Side-chain changes in a minibinder against CbiX

The surface covered by the binder on bacterial CbiX, a cobalamin biosynthesis protein, consisted of one face of a helix, the edge of a neighbouring strand and nearby loops. It offered a nonpolar patch, exposed backbone groups and a rim of polar and charged side chains. All structures and binding effects were computed with a model, and none was measured.

Target sequence: MARALIIVDHGSRRPEAHAHLLWIAEQVRQRAPELGVYVAHMELAEPSIDTAIDSCVKDGASEIQVHPLFLVPGHHLTQDIPALIQRSSERHPGVRIRMTDAVGSVADLADLILRTL

Starting binder, 81 residues: SLRRRLESLPDFSSSEKFNLLAAFDYAIREIRERKASPEEAREVARRYFEMFFATSRLSPAKKALGEEAFVAAAEEYVRQQ

Predicted starting complex, target first:
């Protein structure tokens, strides 16, 4: 596996939130079967982003994209994830690790909302 | 452990195995909080597997193998406590 995607939510102790994250990950995997799709949480549940990155590398990924499943920007988007990616890049110098736009930042979100009408 | 059981499963991708392990932590948290018996742990694991993978597009064969691994690992966890 050369490319991995880690879909990250805020984290929750409620299993229903995790179940939904897994469902999203499966939808992505089926549309891009060559992509290794992993889930992770910022807080409150395992796995952490660090754990997911380490697993991606162990599984042979050379490129890792971290996708924040957040609707609004905040400290996690502007500070926490970028800092984590910097530290993880230092642990894995042969692997390109970057953050994507958050789901809430993409222009297509408006189109998605309109499709729900 | 669930990790070792997943290593022996055919046709599961590395990311599928990782995501199964992630889901398992929720079941283990409830099992630990309830101080579940081995049989109760199996029931909890079945319930969480259903919650997490009912709408999954995994084939019925992969769901059965995944569920068996979930249940066996949950029971094993309790017996080692």
């Amino acid at each position: 596996m050369a490319r991995a995607l880690i879909i990250v939510d805020h984290g929750s102790r409620r299993p229903e939130a995790h179940a939904h994250l897994l469902w999203i990950a499966e939808q992505v995997r089926q549309r891009a079967p060559e992509l290794g799709v992993y889930v992770a949480h910022m807080e409150l549940a395992e796995p952490s982003i660090d754990t997911a990155i380490d697993s991606c590398v162990k599984d042979g990924a050379s490129e890792i994209q971290v996708h924040p499943l957040f609707l609004v920007p905040g400290h996690h988007l502007t500070q926490d994830i970028p800092a984590l990616i910097q530290r993880s890049s230092e642990r894995h110098p042969g692997v390109r690790i970057r953050m994507t736009d958050a789901v809430g930042s993409v222009a297509d979100l408006a189109d998605l909302i309109l499709r729900t009408l | 452990s669930l990790r070792r059981r997943l290593e022996s499963l055919p046709d599961f991708s590395s990311s599928e195995k990782f995501n199964l392990l992630a889901a398992f932590d929720y079941a283990i948290r409830e099992i630990r909080e309830r101080k579940a018996s081995p049989e109760e742990a199996r029931e909890v694991a079945r319930r969480y597997f259903e919650m997490f993978f009912a709408t999954s597009r995994l084939s019925p064969a992969k769901k059965a193998l995944g569920e068996e691994a979930f249940v066996a690992a949950a029971e094993e966890y309790v017996r080692q406590q």

The binder met this surface with its second and third helices and the loop after them. Each step was made on the parent sequence, the best design up to that point, and was carried forward only if it improved the prediction.

Step 1 was E16W+R57P+L58F. Binder E16, in helix 2, had formed a salt bridge with target R29. In the binder's loop, R57 had hydrogen-bonded to target Q30 and L58 had grazed target E26. Following these changes, the complex showed about the same predicted binding, and the parent was kept. The variant could not be placed reliably, so it was unclear why losing these polar side chains was tolerated.

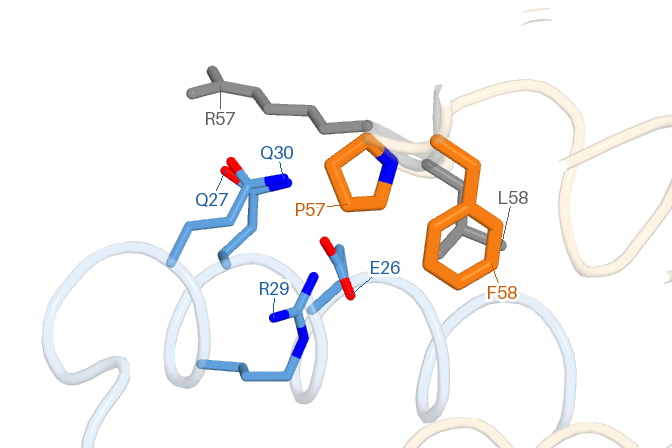
R57P and L58F overlaid on the parent pose near target E26, Q27, R29 and Q30, with old side chains gray, new ones orange and target residues blue. These views use one predicted model apiece and draw its polar contacts as dashes; the text goes by what most predictions agree on, which may be fewer bonds.

Step 2, D25R, reversed the charge of a helix 2 residue in marginal contact with target E46. The model suggested lower affinity than before. An arginine near a glutamate might have formed a salt bridge, but no dependable pose emerged and the loss went unexplained.

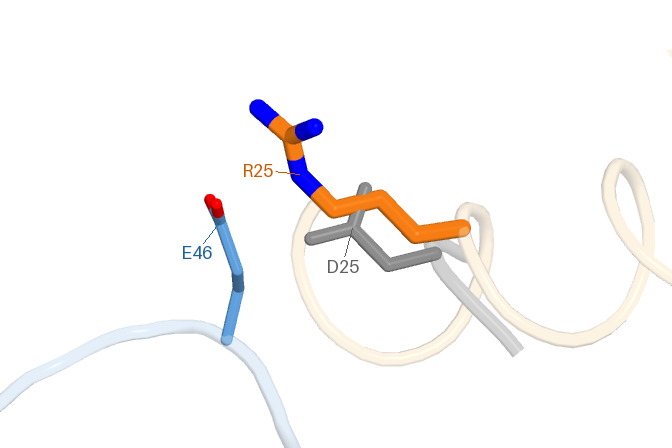
D25R beside target E46.

Step 3, Y48F, removed the hydroxyl from a helix 3 ring resting against target P15. The variant was predicted to engage the target about as strongly as the parent sequence did, and was not kept. Its placement was uncertain, but the hydroxyl appeared dispensable.

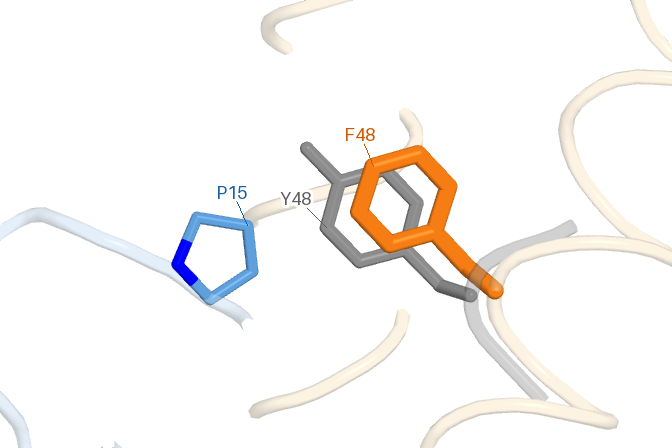
Y48F beside target P15.

Step 4, F52V, shrank a helix 3 residue that had lain across target P15, H18, A19 and L22. The variant showed better predicted binding and became the parent sequence. Valine touched only target L22. Binder Y26 left target S12 and P15, met target L22, and hydrogen-bonded to target H41 and the backbone of target E46, while binder M51 lost contact with target P15. Removing the bulky ring probably let the tyrosine settle into a better site.

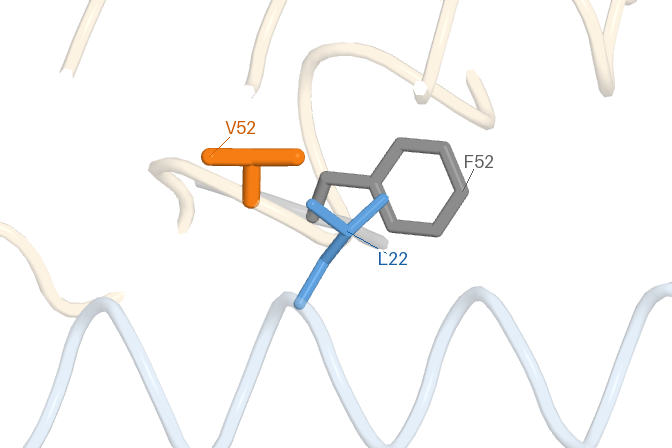
F52V beside target L22, with the old binder superposed on the new pose.

Step 5, R29Y, replaced a helix 2 arginine that only brushed target R13. The binder bearing it performed like the parent sequence in the model and was set aside. The tyrosine lay against target P15, but trading a nearby like charge for this peripheral contact apparently brought no net gain.

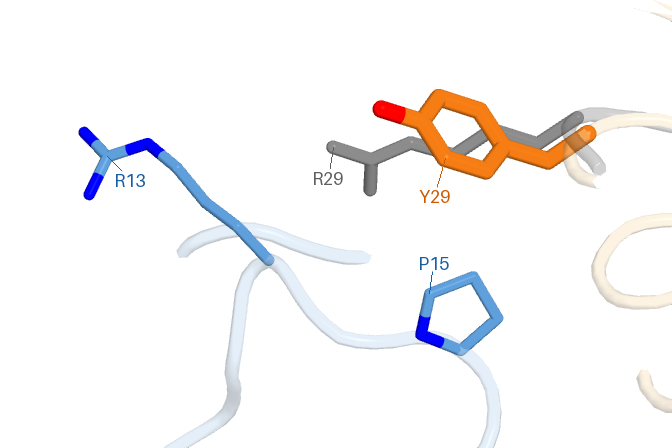
Binder R29Y with target R13 and P15.

Step 6, V52P, changed the valine touching target L22. Following this change, the complex showed impaired predicted binding and had no well-defined pose. Proline lacks the backbone amide hydrogen that a helix uses, so it may have distorted helix 3 where valine had simply made room.

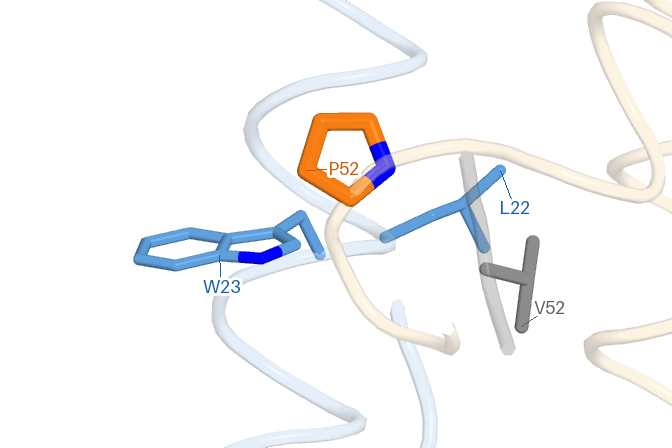
V52P overlaid on the parent pose near target L22 and W23.

Step 7 was N19H+A23S+Y26I, all in helix 2. Binder N19 had hydrogen-bonded to the target backbone at V37 and V39, and binder A23 had grazed target L22. Binder Y26 had contacted target H18 and L22 while bonding to H41 and E46. The model suggested far lower affinity and gave no reliable placement. Isoleucine could not supply the tyrosine's hydrogen bonds, a plausible cause, though the changes were not separated.

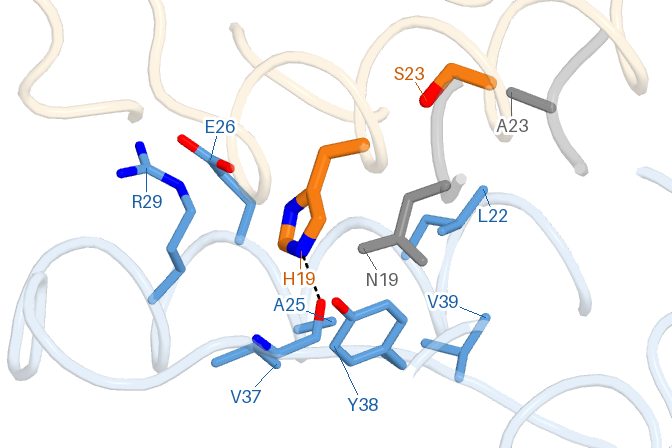
N19H and A23S with target L22, A25, E26, R29, V37, Y38 and V39.

Step 8 was F18L+N19F+Y26L. Binder F18 had nestled among target Y38, P47, T51, A52 and S55, while binder N19 and Y26 made the contacts just described. The variant was predicted to engage the target less strongly than the parent sequence did. Its pose was unresolved, but none of the new side chains could hydrogen-bond, which probably suited the exposed target backbone poorly.

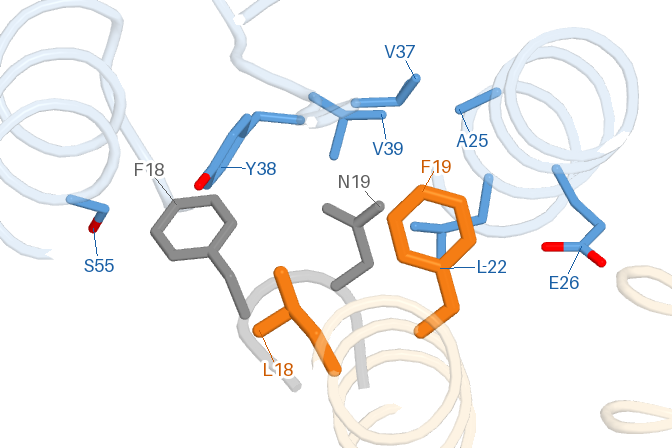
F18L and N19F with target L22, A25, E26, V37, Y38, V39 and S55.

Step 9 was F18H+A22N+Y48F. Binder F18 had occupied the patch around target Y38 and P47, binder A22 had touched target P47, and binder Y48 had touched target P15. The variant showed far better predicted binding, and all three changes entered the parent sequence.

Binder H18 stayed against target Y38 and hydrogen-bonded to the backbone of target V37. Binder N22 only skimmed target L22 and V39, whereas binder F48 spread over target P15, H18, A19 and L22. New hydrogen bonds joined binder S15 to target R29 and binder N19 to target E26, while binder S14 left target D59. Histidine plausibly suited the strand edge by being both aromatic and polar, but this step alone could not assign the credit.

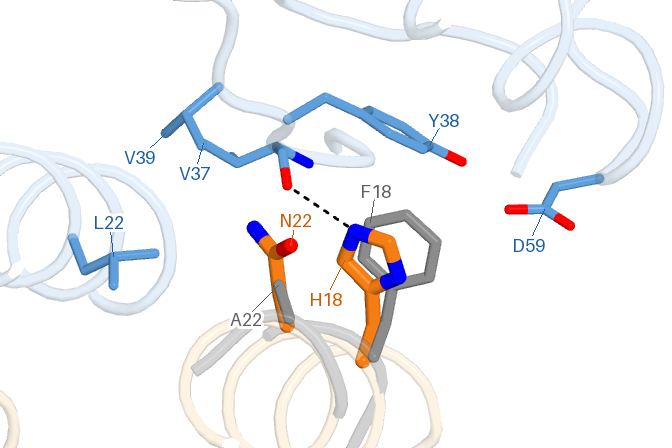
F18H and A22N with target L22, V37, Y38, V39 and D59, the old binder superposed on the new pose.

Step 10, N19K, replaced the asparagine that bonded to target E26 and lay against target R29. The binder bearing it fell far short of the parent sequence in the model and could not be placed with confidence. Lysine might have paired with the glutamate, but its length and its charge beside the arginine probably counted against it.

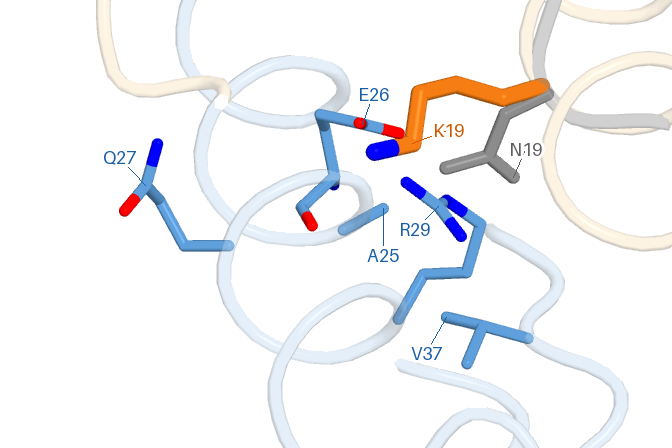
N19K overlaid on the parent pose near target A25, E26, Q27, R29 and V37.

Step 11, M51R, changed a helix 3 methionine in contact with target A19. Following this change, the complex showed improved predicted binding, and the arginine was carried forward. It touched the same alanine, so the contacts did not explain the gain. Longer-range attraction to target E16 was possible, although no salt bridge was seen.

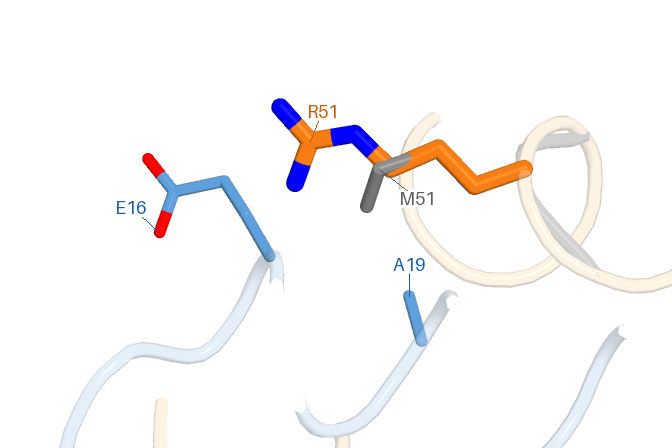
M51R with target E16 and A19.

Step 12, H18F, restored the binder's original phenylalanine where histidine had contacted target Y38 and bonded to the backbone of target V37. The model suggested that this left affinity far lower than before. The pose shifted, with the ring against target Y38, P47, A52 and S55, and the hydrogen bonds from binder S15 to target R29 and binder N19 to target E26 disappeared. This reversal isolated the histidine as important in this background, probably because it held helix 2 in position for those bonds.

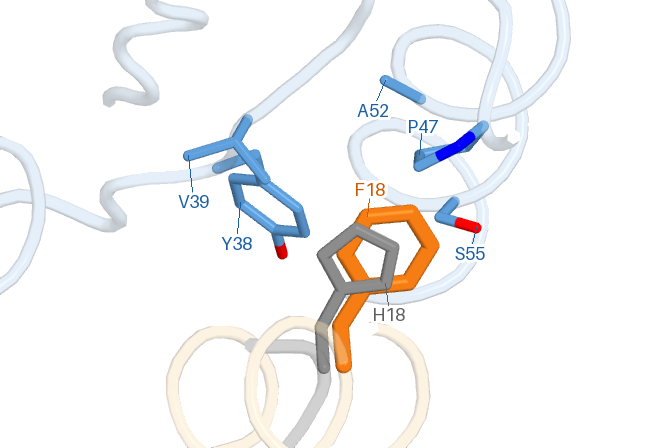
Binder H18F with target Y38, V39, P47, A52 and S55, the old binder superposed on the new pose.

Step 13, E30D, shortened a helix 2 side chain lying against target P15. The variant was predicted to engage the target less strongly than the parent sequence did. Aspartate still reached the proline, and binder T55 gained a hydrogen bond to target Q27, so the contacts gave no clear reason. Aspartate's weaker preference for helices may have contributed.

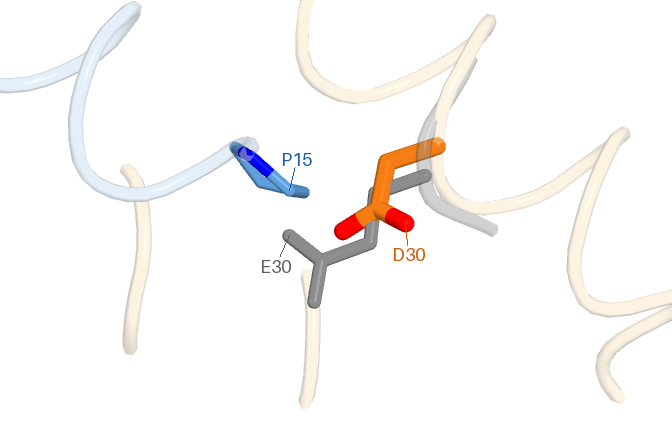
E30D beside target P15.

Step 14 was Y26W+E30R+R51L. Binder Y26 had sat among target H18, L22, V39 and H41, bonding to that last residue and to the backbone of target E46. Binder E30 and R51 had touched target P15 and A19, respectively. The variant showed far poorer predicted binding and no trustworthy pose. Tryptophan may have fitted the tyrosine site badly, though either charge change could also have mattered.

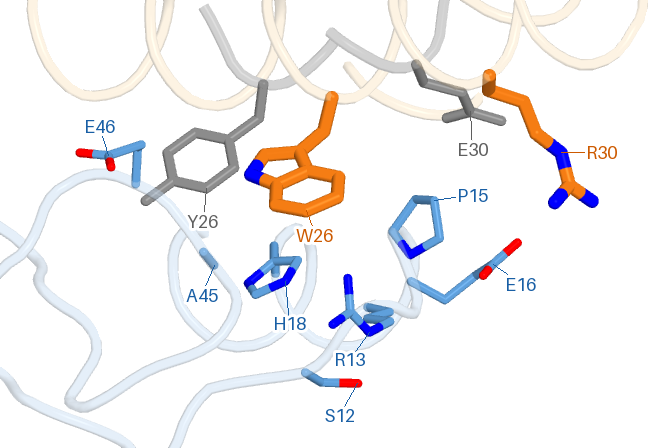
Y26W and E30R with target S12, R13, P15, E16, H18, A45 and E46.

Step 15, S14G, removed a serine near the start of helix 2 that no longer made consistent contact with the target. The binder bearing it underperformed the parent sequence by a wide margin in the model. Glycine made no lasting contact either, and binder T55 gained a bond to target Q27, neither of which explained the loss. Added flexibility may have loosened the turn carrying binder S15 and H18.

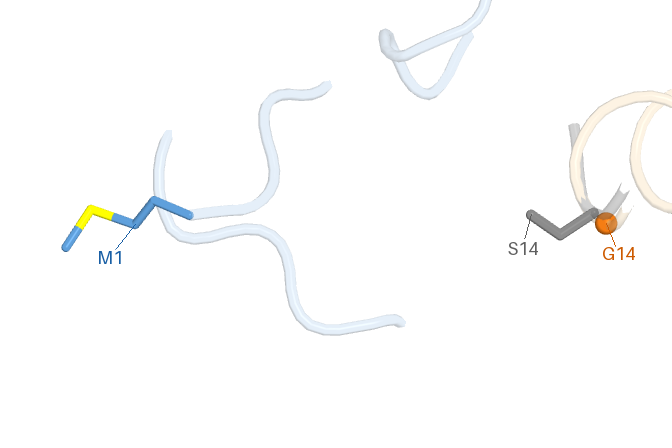
S14G with target M1.

Step 16, F53M, replaced a helix 3 ring resting against target E26. Following this change, the complex showed severely impaired predicted binding, and its geometry was uncertain. The rigid ring may have supported both that contact and the binder's own fold better than flexible methionine could.

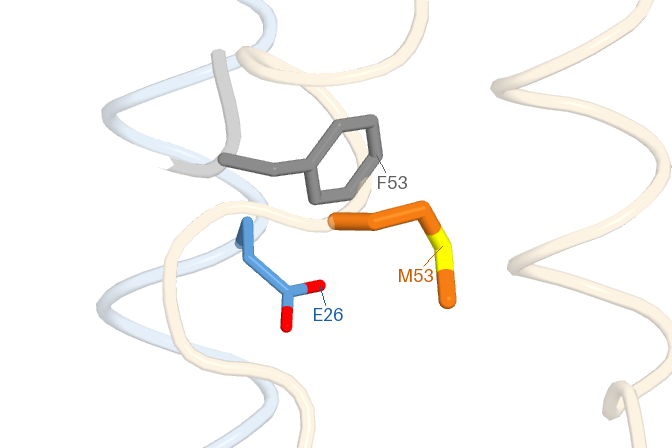
F53M beside target E26.

Step 17, R57L, changed the loop arginine that touched target Q30 and R31 and bonded to the glutamine through its backbone. The model suggested far lower affinity than before. Leucine kept the contacts with target Q30 but lost target R31, and binder T55 gained a bond to target Q27. A long polar side chain may have suited this rim despite the neighbouring like charge. Any such preference seemed to depend on context, since proline had been tolerated here among the changes of step 1.

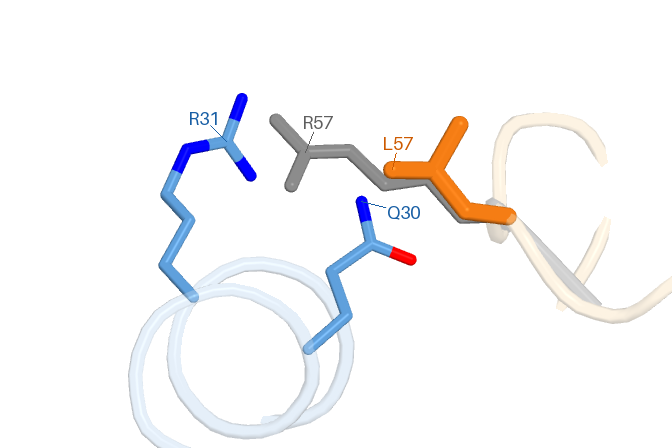
R57L with target Q30 and R31.

Step 18 was E16M+E30F+R51Q. Binder E16 had by now only grazed target R29, while binder E30 and R51 touched target P15 and A19. The variant was predicted to engage the target far less strongly than the parent sequence did. Each new side chain met its predecessor's partner, but binder H18 lost its bond to the backbone of target V37, and binder S15 moved there from target R29. The resemblance to step 12 suggested that helix 2 had slipped again, although no single change could be blamed.

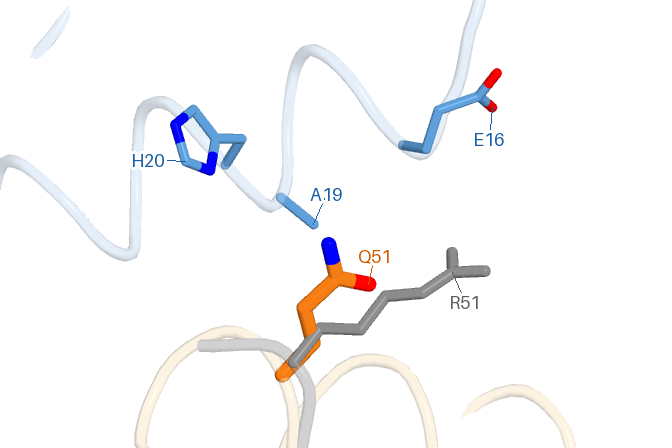
R51Q with target E16, A19 and H20.

Step 19, Y26N, put a small amide in place of the ring that contacted target H18, L22 and V39 and bonded to target H41 and E46. The variant showed far poorer predicted binding, with no settled pose. Asparagine could hydrogen-bond but was probably too short to cover the nonpolar patch and reach the polar groups beyond it.

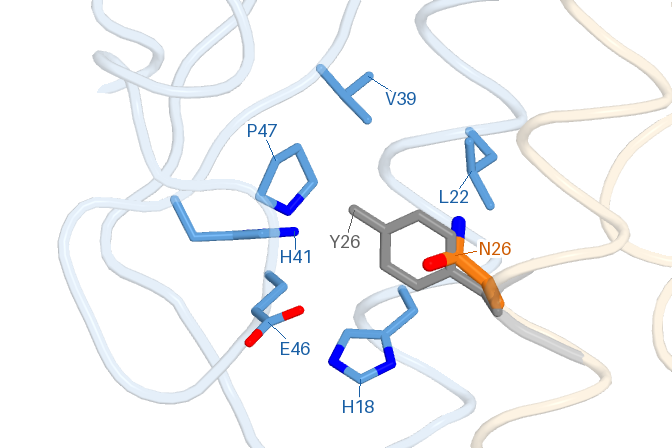
Y26N overlaid on the parent pose near target H18, L22, V39, H41, E46 and P47.

The best design overall came from step 11 and carried F18H+A22N+Y48F+M51R+F52V. It was predicted to bind far better than the starting binder, with a confidently modelled interface.

Final sequence: SLRRRLESLPDFSSSEKHNLLNAFDYAIREIRERKASPEEAREVARRFFERVFATSRLSPAKKALGEEAFVAAAEEYVRQQ

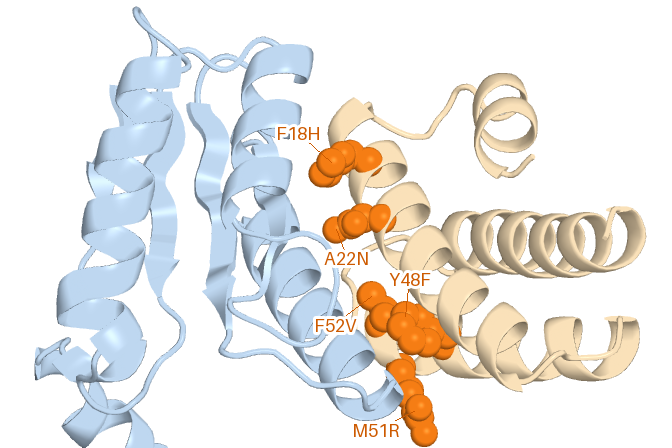
The whole final complex, with the target pale blue, the binder pale orange and side chains that differ from the start as orange spheres.

On binder helix 2, the predictions favored side chains that combined close contact with well-placed hydrogen bonds. Histidine at 18 bonded to the target's strand edge at V37, while serine at 15 and asparagine at 19 bonded to target R29 and E26. Tyrosine at 26 spanned target H18, L22 and V39 to reach H41 and the E46 backbone, and every variant lacking it fared worse.

On binder helix 3, they favored a small valine at 52 over target A19 and L22, arginine at 51, and phenylalanine at 53 against target E26. Binder F48 covered the same nonpolar patch as the valine, though its benefit was never shown alone. In the binder's loop, T55, S56 and R57 supplied hydrogen bonds to target W23, E26 and Q30.

The predictions disfavored binder glycine at 14, aspartate at 30 and proline at 52, all poor helix formers, as well as lysine at 19, methionine at 53 and leucine at 57. They also disfavored phenylalanine at binder positions 18 and 52, where it touched more of the target but appeared to keep neighbouring residues from their better hydrogen bonds.